# Mutations in a minibinder against a Marinobacter DUF4398 protein

The target was a DUF4398 domain-containing protein from Marinobacter sp., possibly a single domain of it.

Target sequence: MIKHKSMLYTAGITGIALSIGGCASPGERPDSDLQSAEASLQQAVAADAREYEPVLLNNAQNKVADAKSLIEREKYTEAERLLEQAAVDAQLAGARADTAKARQAVEEINSNIESLRKQMNQDQ

Starting binder: SKEEILKDLEKRVDKIEEKSDKIEETLKEFEKDGGGTKEKMKKVEEDIEEVTKEQQEVFDELDAL

Predicted starting complex, target first:
């Protein structure tokens, strides 16, 4: 009696994509992405991004906070995307801060070299 | 001689500046495009670490003069 229609679920009974949606996992908590984004924030703070890139750092911090709210609401795919964006923003903030400090160090090195050349020429 | 050391340090600083300029350009492109790939960002971080190490070596040699 059920040979033709119940050997496999049918589109009419199983509810096509929606029954599949019920069978499909809602995704996993993005704990790895959260840890990565928070680590990137710590590295950006250690690079002095609060001083050099305060807006970009704040954007990353806000994205992490929003992602935590999404996780509480079990919106894991959206939280994962936001955490990926937060990690990128934090990495950019840290990299820009480090690059700005490197530029300042080059200026200091050049000033020191100029002073040494001046001393060497005066000693001649 | 001190003059030879100074010329070597100047050449190394010029290379550091060129590399720093390229890093800044790459980061500017990443900001405009919403970030780079994970691989490209890791490469930038490695390049920054190399520049920082090279700068420290230059500072140490200057202090020794």
């Amino acid at each position: 009696m059920i040979k033709h229609k119940s050997m496999l679920y049918t589109a009419g009974i199983t509810g096509i994509a929606l029954s599949i949606g019920g069978c499909a996992s809602p995704g996993e908590r993005p704990d790895s992405d959260l840890q990565s984004a928070e680590a990137s924030l710590q590295q950006a703070v250690a690079a002095d991004a609060r001083e050099y890139e305060p807006v970009l750092l704040n954007n990353a911090q806000n994205k992490v906070a929003d992602a935590k709210s999404l996780i509480e609401r079990e919106k894991y795919t959206e939280a994962e995307r936001l955490l990926e964006q937060a990690a990128v923003d934090a990495q950019l903030a840290g990299a820009r801060a480090d690059t700005a400090k490197a530029r300042q160090a080059v200026e200091e090195i050049n000033s020191n070299i100029e002073s040494l050349r001046k001393q060497m020429n005066q000693d001649q | 001689s001190k003059e030879e050391i100074l010329k070597d340090l100047e050449k190394r600083v010029d290379k550091i500046e060129e590399k720093s300029d390229k890093i800044e350009e790459t980061l500017k492109e990443f900001e405009k495009d919403g970030g780079g790939t994970k691989e490209k960002m890791k490469k930038v971080e490695e390049d920054i670490e190399e520049v920082t190490k090279e700068q420290q070596e230059v500072f140490d040699e200057l202090d020794a003069l």

All structures and binding effects described here were computed, and however reasonable they seem, they remain unmeasured predictions.

## The helix pair along target residues A102 to R117

The first mutant changed E to L at position 3, K to P at 28, Q to R at 55 and L to Y at 65. It underperformed in silico against the starting design, which served as the template, and could not be placed reliably. Binder E3 had formed a salt bridge with target R117, Q55 had hydrogen-bonded to the backbone of target A102, and L65 had rested on target L116. Losing these contacts, or putting proline in the first helix, could have been responsible.

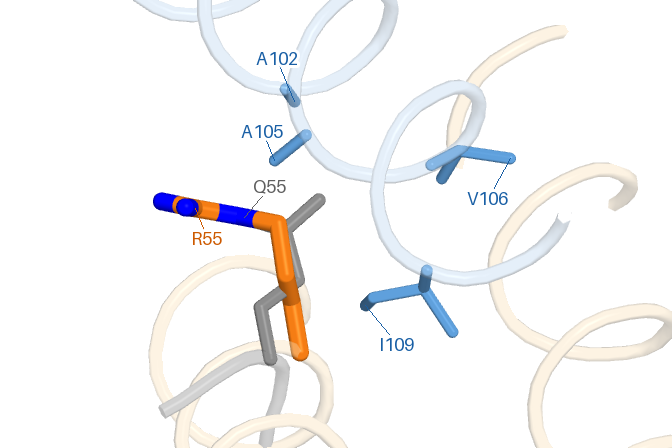
Q to R at position 55, with the old side chain in gray, the new one in orange and target A102, A105, V106 and I109 in blue. The close-ups each come from a single predicted structure, whose polar contacts are dashed; a bond that most other predictions lack is treated as absent in the text.

Changing E to S at position 57 left the ranking about level, and the template was kept. Neither side chain in this second-helix position made lasting contact with the target.

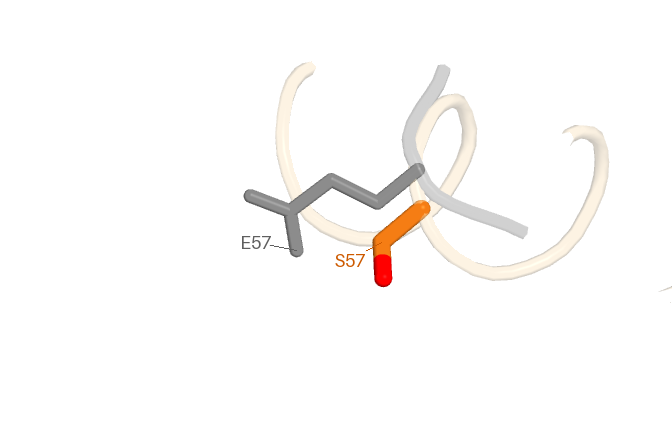
E to S at position 57, with no target residue close enough to draw.

The next mutant combined K to R at position 7, E to R at 10, Q to L at 55 and L to N at 62. It ranked far lower, with no dependable pose. Binder E10 had paired with target R117, which an arginine would probably repel, and L62 had covered target I109 and I113, a greasy patch ill suited to asparagine. Neither effect was isolated.

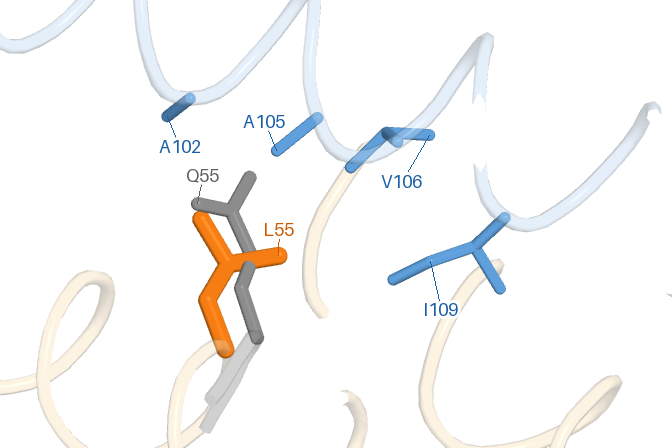
Q to L at position 55, near target A102, A105, V106 and I109.

Mutating E to K at position 3, L to D at 6, G to M at 34 and F to T at 59 gave a near tie in the prediction and was not retained. The binder adopted a different pose, in which K3 and D6 had no stable contacts, M34 lay against target L92 and T59 grazed target L116. The tie therefore said little about tolerance in the original pose.

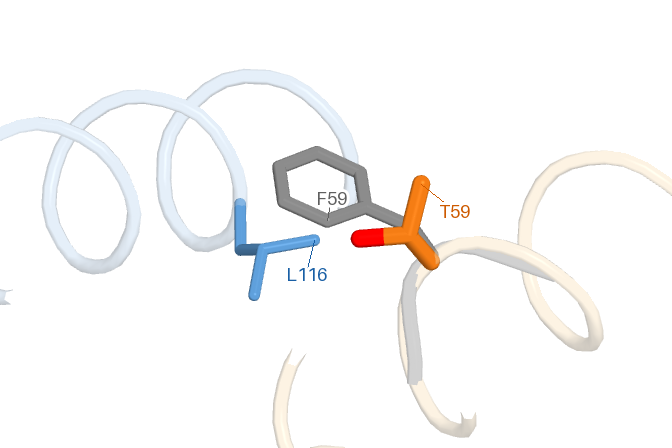
F to T at position 59, near target L116, with the old binder overlaid on the new pose.

## The first helix and the target arginines

With E to Q at position 24 and E to D at 31, the binder was less likely to bind, by the model, and its placement was uncertain. These glutamates had formed salt bridges with target R103 and R96, respectively. Glutamine removes the charge and aspartate shortens the reach, so either pairing may have suffered.

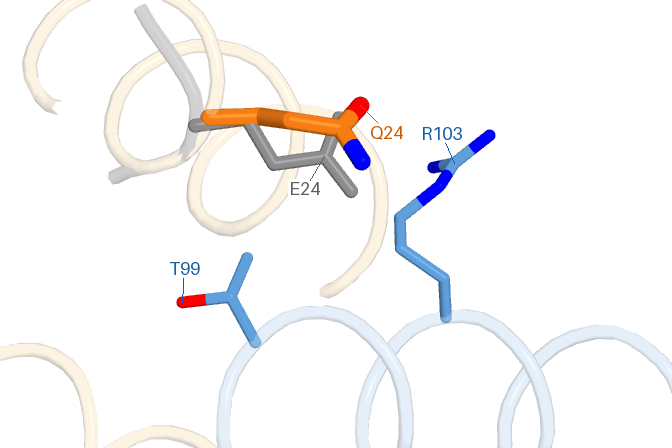
E to Q at position 24, beside target T99 and R103.

A lone mutation, E to Q at position 3, came out behind in the prediction and yielded no reliable pose. Since glutamine is about the size of glutamate, the likely cause was loss of the charge that paired with target R117.

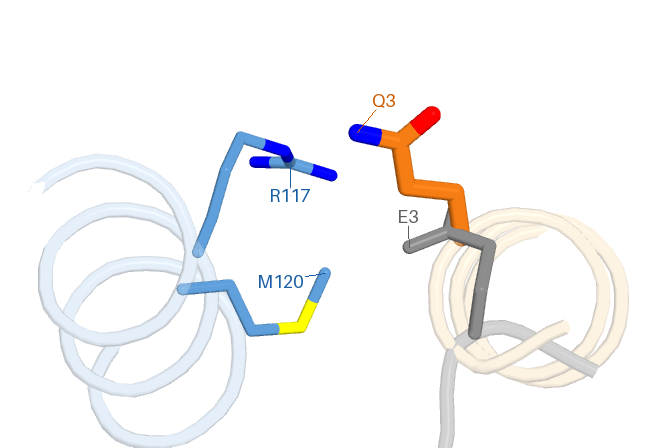
E to Q at position 3, beside target R117 and M120.

## Around target I109 and the V88 to L92 patch

Replacing V with M at position 58 outperformed the template by a wide margin in silico, and this mutant became the template. Both residues packed against target I109 from the second helix, while binder L62 traded its contact with target I113 for one with N112. The longer, flexible methionine may have filled the space beside I109 more completely.

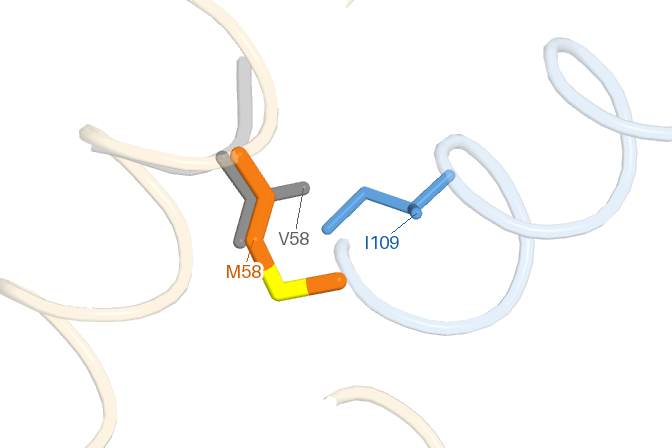
V to M at position 58, against target I109.

Changing M to Y at position 58 ranked far lower and left the pose unresolved. A rigid ring with a polar tip probably could not fit where methionine had met target I109, suggesting that shape mattered more than added bulk.

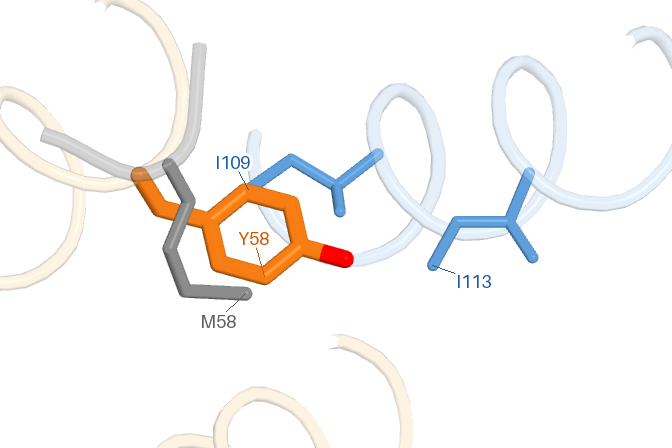
M to Y at position 58, near target I109 and I113.

The pair I to L at position 23 and F to H at 30 performed much like the template in silico, and was set aside. Position 23 only brushed target T99 with either residue. F30 had packed on target V88, whereas H30 just reached L92. New contacts from binder V13 to target V106 and I109 may have compensated.

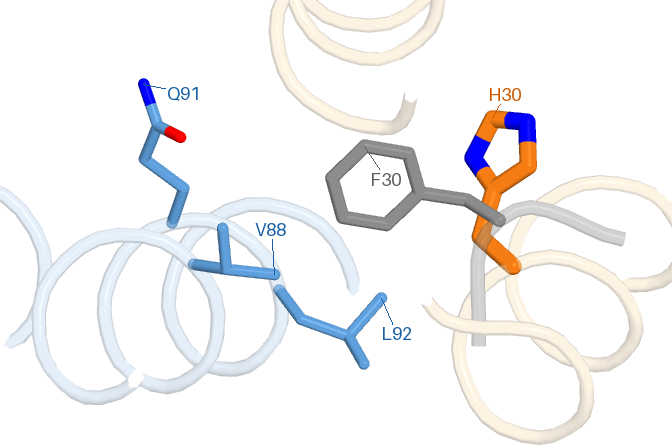
F to H at position 30, near target V88, Q91 and L92.

A mutant carrying E to T at position 3, I to V at 48, F to S at 59 and L to K at 62 fell far behind in the prediction, without a trustworthy pose. It gave up the E3 salt bridge, shortened the side chain lying on target A95 and D98, and put polar residues at positions that had covered target I109. The blame could not be divided among them.

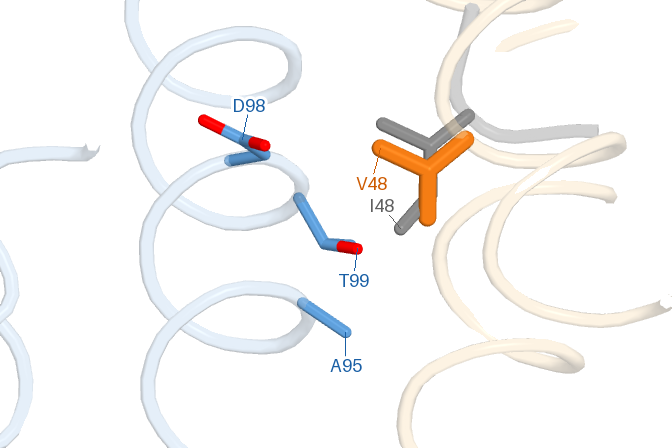
I to V at position 48, near target A95, D98 and T99.

The combination of I to V at position 16, K to E at 28, F to Y at 30 and F to K at 59 came out ahead in the prediction and became the template. V16 packed on target V106, which isoleucine had only skimmed, and E28 made marginal contact with target R96. Y30 kept the V88 contact, added L92 and hydrogen-bonded to target Q91. K59 still lay on target I109, though it lost phenylalanine's contacts with A105 and E108. Binder Q55 meanwhile moved onto target A105 and V106, losing its backbone hydrogen bond. No single mutation could be credited.

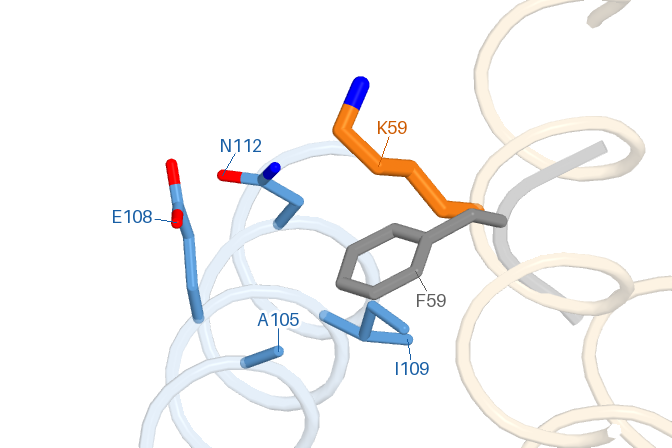
F to K at position 59, near target A105, E108, I109 and N112.

## Binder positions 6 and 55 and their surroundings

Mutating L to I at position 6 and E to M at 24 ranked lower. Binder L6 had nestled among target I113, L116, R117 and M120, and isoleucine no longer reached I113. M24 stayed on target T99 but could not form the salt bridge to R103. Either loss might have mattered.

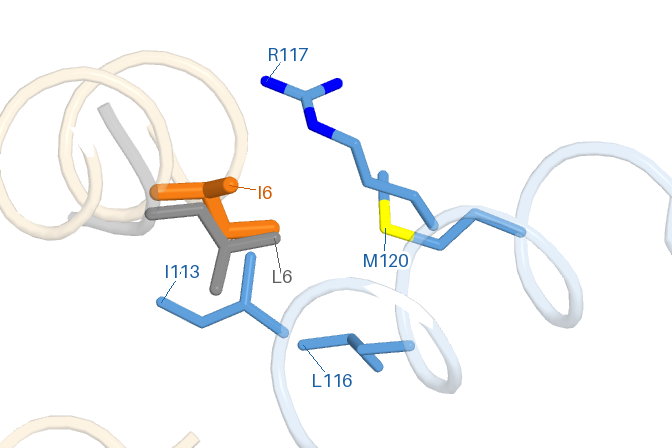
L to I at position 6, among target I113, L116, R117 and M120.

With only L to A at position 6, the binder was much less likely to bind, by the model, and no pose was well supported. A methyl group was presumably too small to fill the largely hydrophobic site that leucine had occupied.

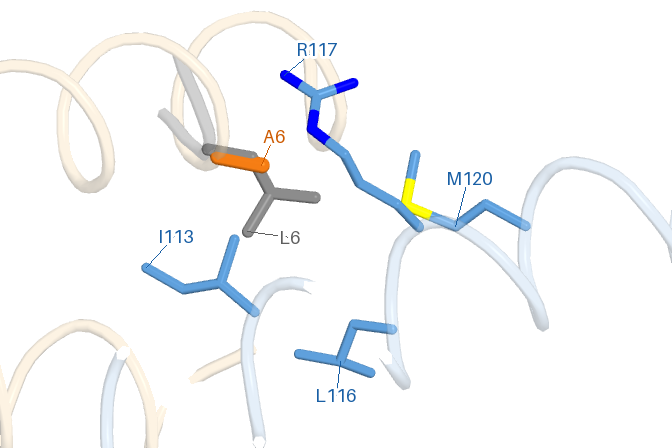
L to A at position 6, overlaid on the earlier pose with target I113, L116, R117 and M120.

The mutant with G to F at position 34 and Q to A at 55 underperformed in silico. In the binder's loop, phenylalanine made no more than glycine's glancing contact with target V88. Alanine only grazed target A105, V106 and I109, so weaker packing was a possible cause, as was lost loop flexibility.

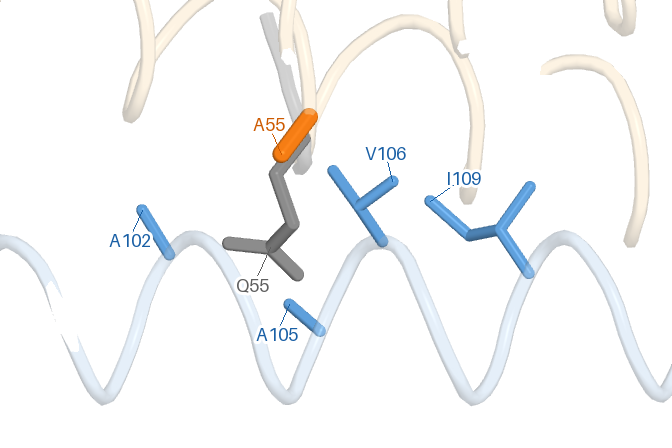
Q to A at position 55, near target A102, A105, V106 and I109.

Pairing L to I at position 6 with L to M at 27 ranked about equally with the template, which stayed in place. I6 again missed target I113, while M27 preserved leucine's contacts with target L92, A95 and R96. Isoleucine thus appeared tolerable, pointing to position 24 as the likelier cause of the earlier double mutant's decline.

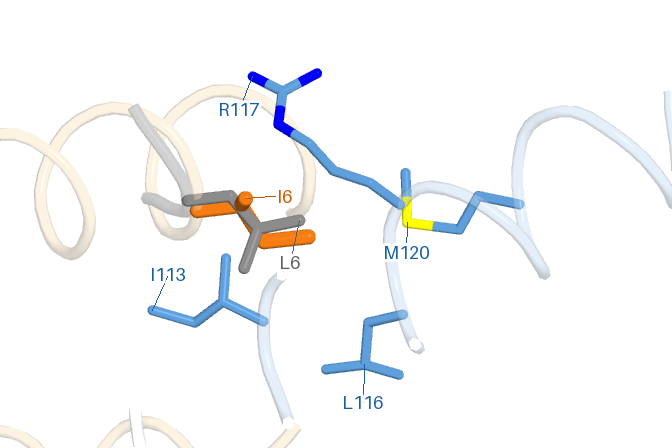
L to I at position 6, with target I113, L116, R117 and M120.

Changing E to K at position 49 and Q to N at 55 made the binder more likely to bind, by the model, and both mutations entered the template. Position 49 had no persistent target contact before or after. N55 restored the hydrogen bond to the backbone of target A102 and packed on A105, V106 and I109. The shorter amide plausibly fitted better, although it was not tested alone.

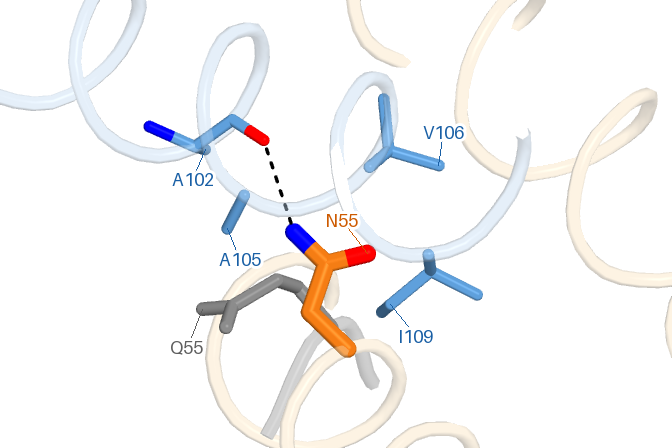
Q to N at position 55, beside target A102, A105, V106 and I109.

The next mutant took V to I at position 16, E to K at 28, Y to M at 30 and N to Q at 55. It ranked far lower, and its pose shifted. I16, K28 and M30 held no stable target contacts, and Q55 only brushed target I109. The hydrogen bonds to target Q91 and A102 both disappeared, consistent with a collective role for the replaced residues.

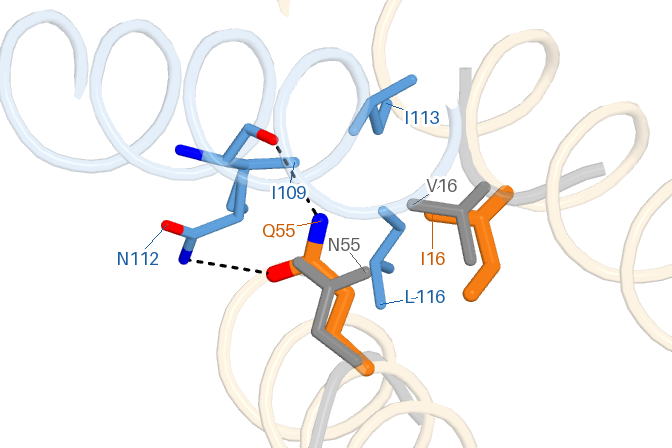
N to Q at position 55 and V to I at 16, with target I109, N112, I113 and L116 and the old binder overlaid on the new pose.

Introducing L to N at position 6 and G to S at 35 came out far behind in the prediction. The binder docked differently, with N6 scarcely reaching target M120 and S35 losing glycine's faint contact with target V88. A polar amide probably suited the leucine site poorly, though the loop mutation may have contributed.

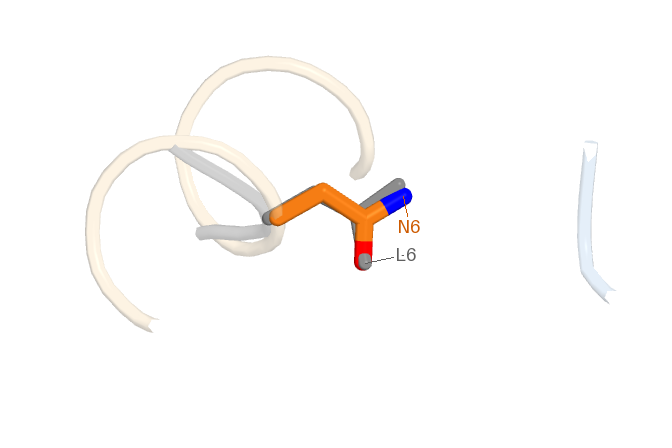
L to N at position 6, with the old binder overlaid on the new pose and no target residue within drawing range.

## The start of the second helix

Changing K to L at position 40 made no clear difference in silico and was not kept. Neither residue engaged the target steadily. Neighboring binder M41 lost its contacts with target Q91 and A95, and the contacts did not explain why this cost so little.

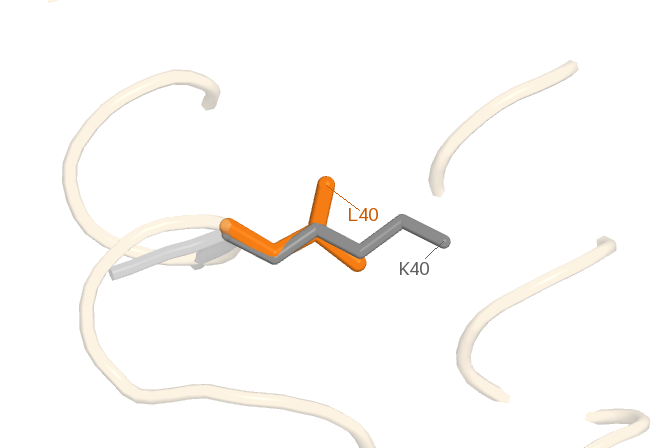
K to L at position 40, with no target residue near enough to show.

## What the target favors

The best design carried V16, E28, Y30, K49, N55, M58 and K59. It ranked far higher than the starting design, with a confidently predicted interface.

Final binder: SKEEILKDLEKRVDKVEEKSDKIEETLEEYEKDGGGTKEKMKKVEEDIKEVTKENQEMKDELDAL

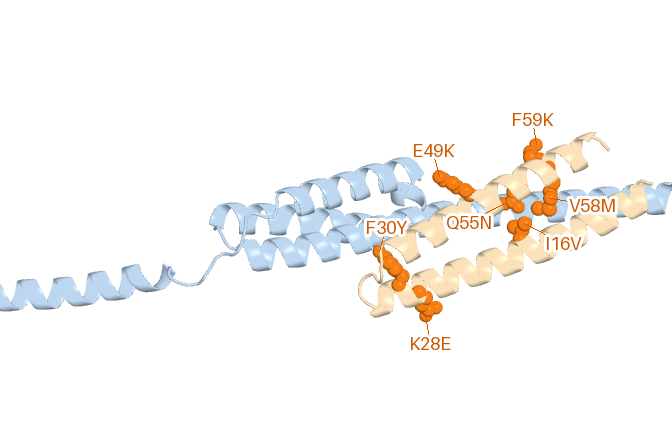
The final complex, with the target in pale blue, the binder in pale orange and side chains that differ from the start as orange spheres.

The predictions favored a hydrophobic stripe along the target helix, edged with acidic residues. The clearest preferences were methionine at binder position 58, against target I109, and leucine or isoleucine at 6, against target L116, R117 and M120. Binder V16, L27, I48 and L62 continued the stripe. Glutamates at 3 and 10 paired with target R117, D21 and E24 with R103, and E31 with R96, although only E3 was tested alone. Asparagine at 55 and tyrosine at 30 supplied hydrogen bonds to the target A102 backbone and Q91, with support only from combined mutants.

The predictions argued against tyrosine at 58, a small or polar residue at 6 in this pose, and removing the charges facing the target arginines. Positions 40 and 57, which made no lasting target contact, tolerated the mutations tried.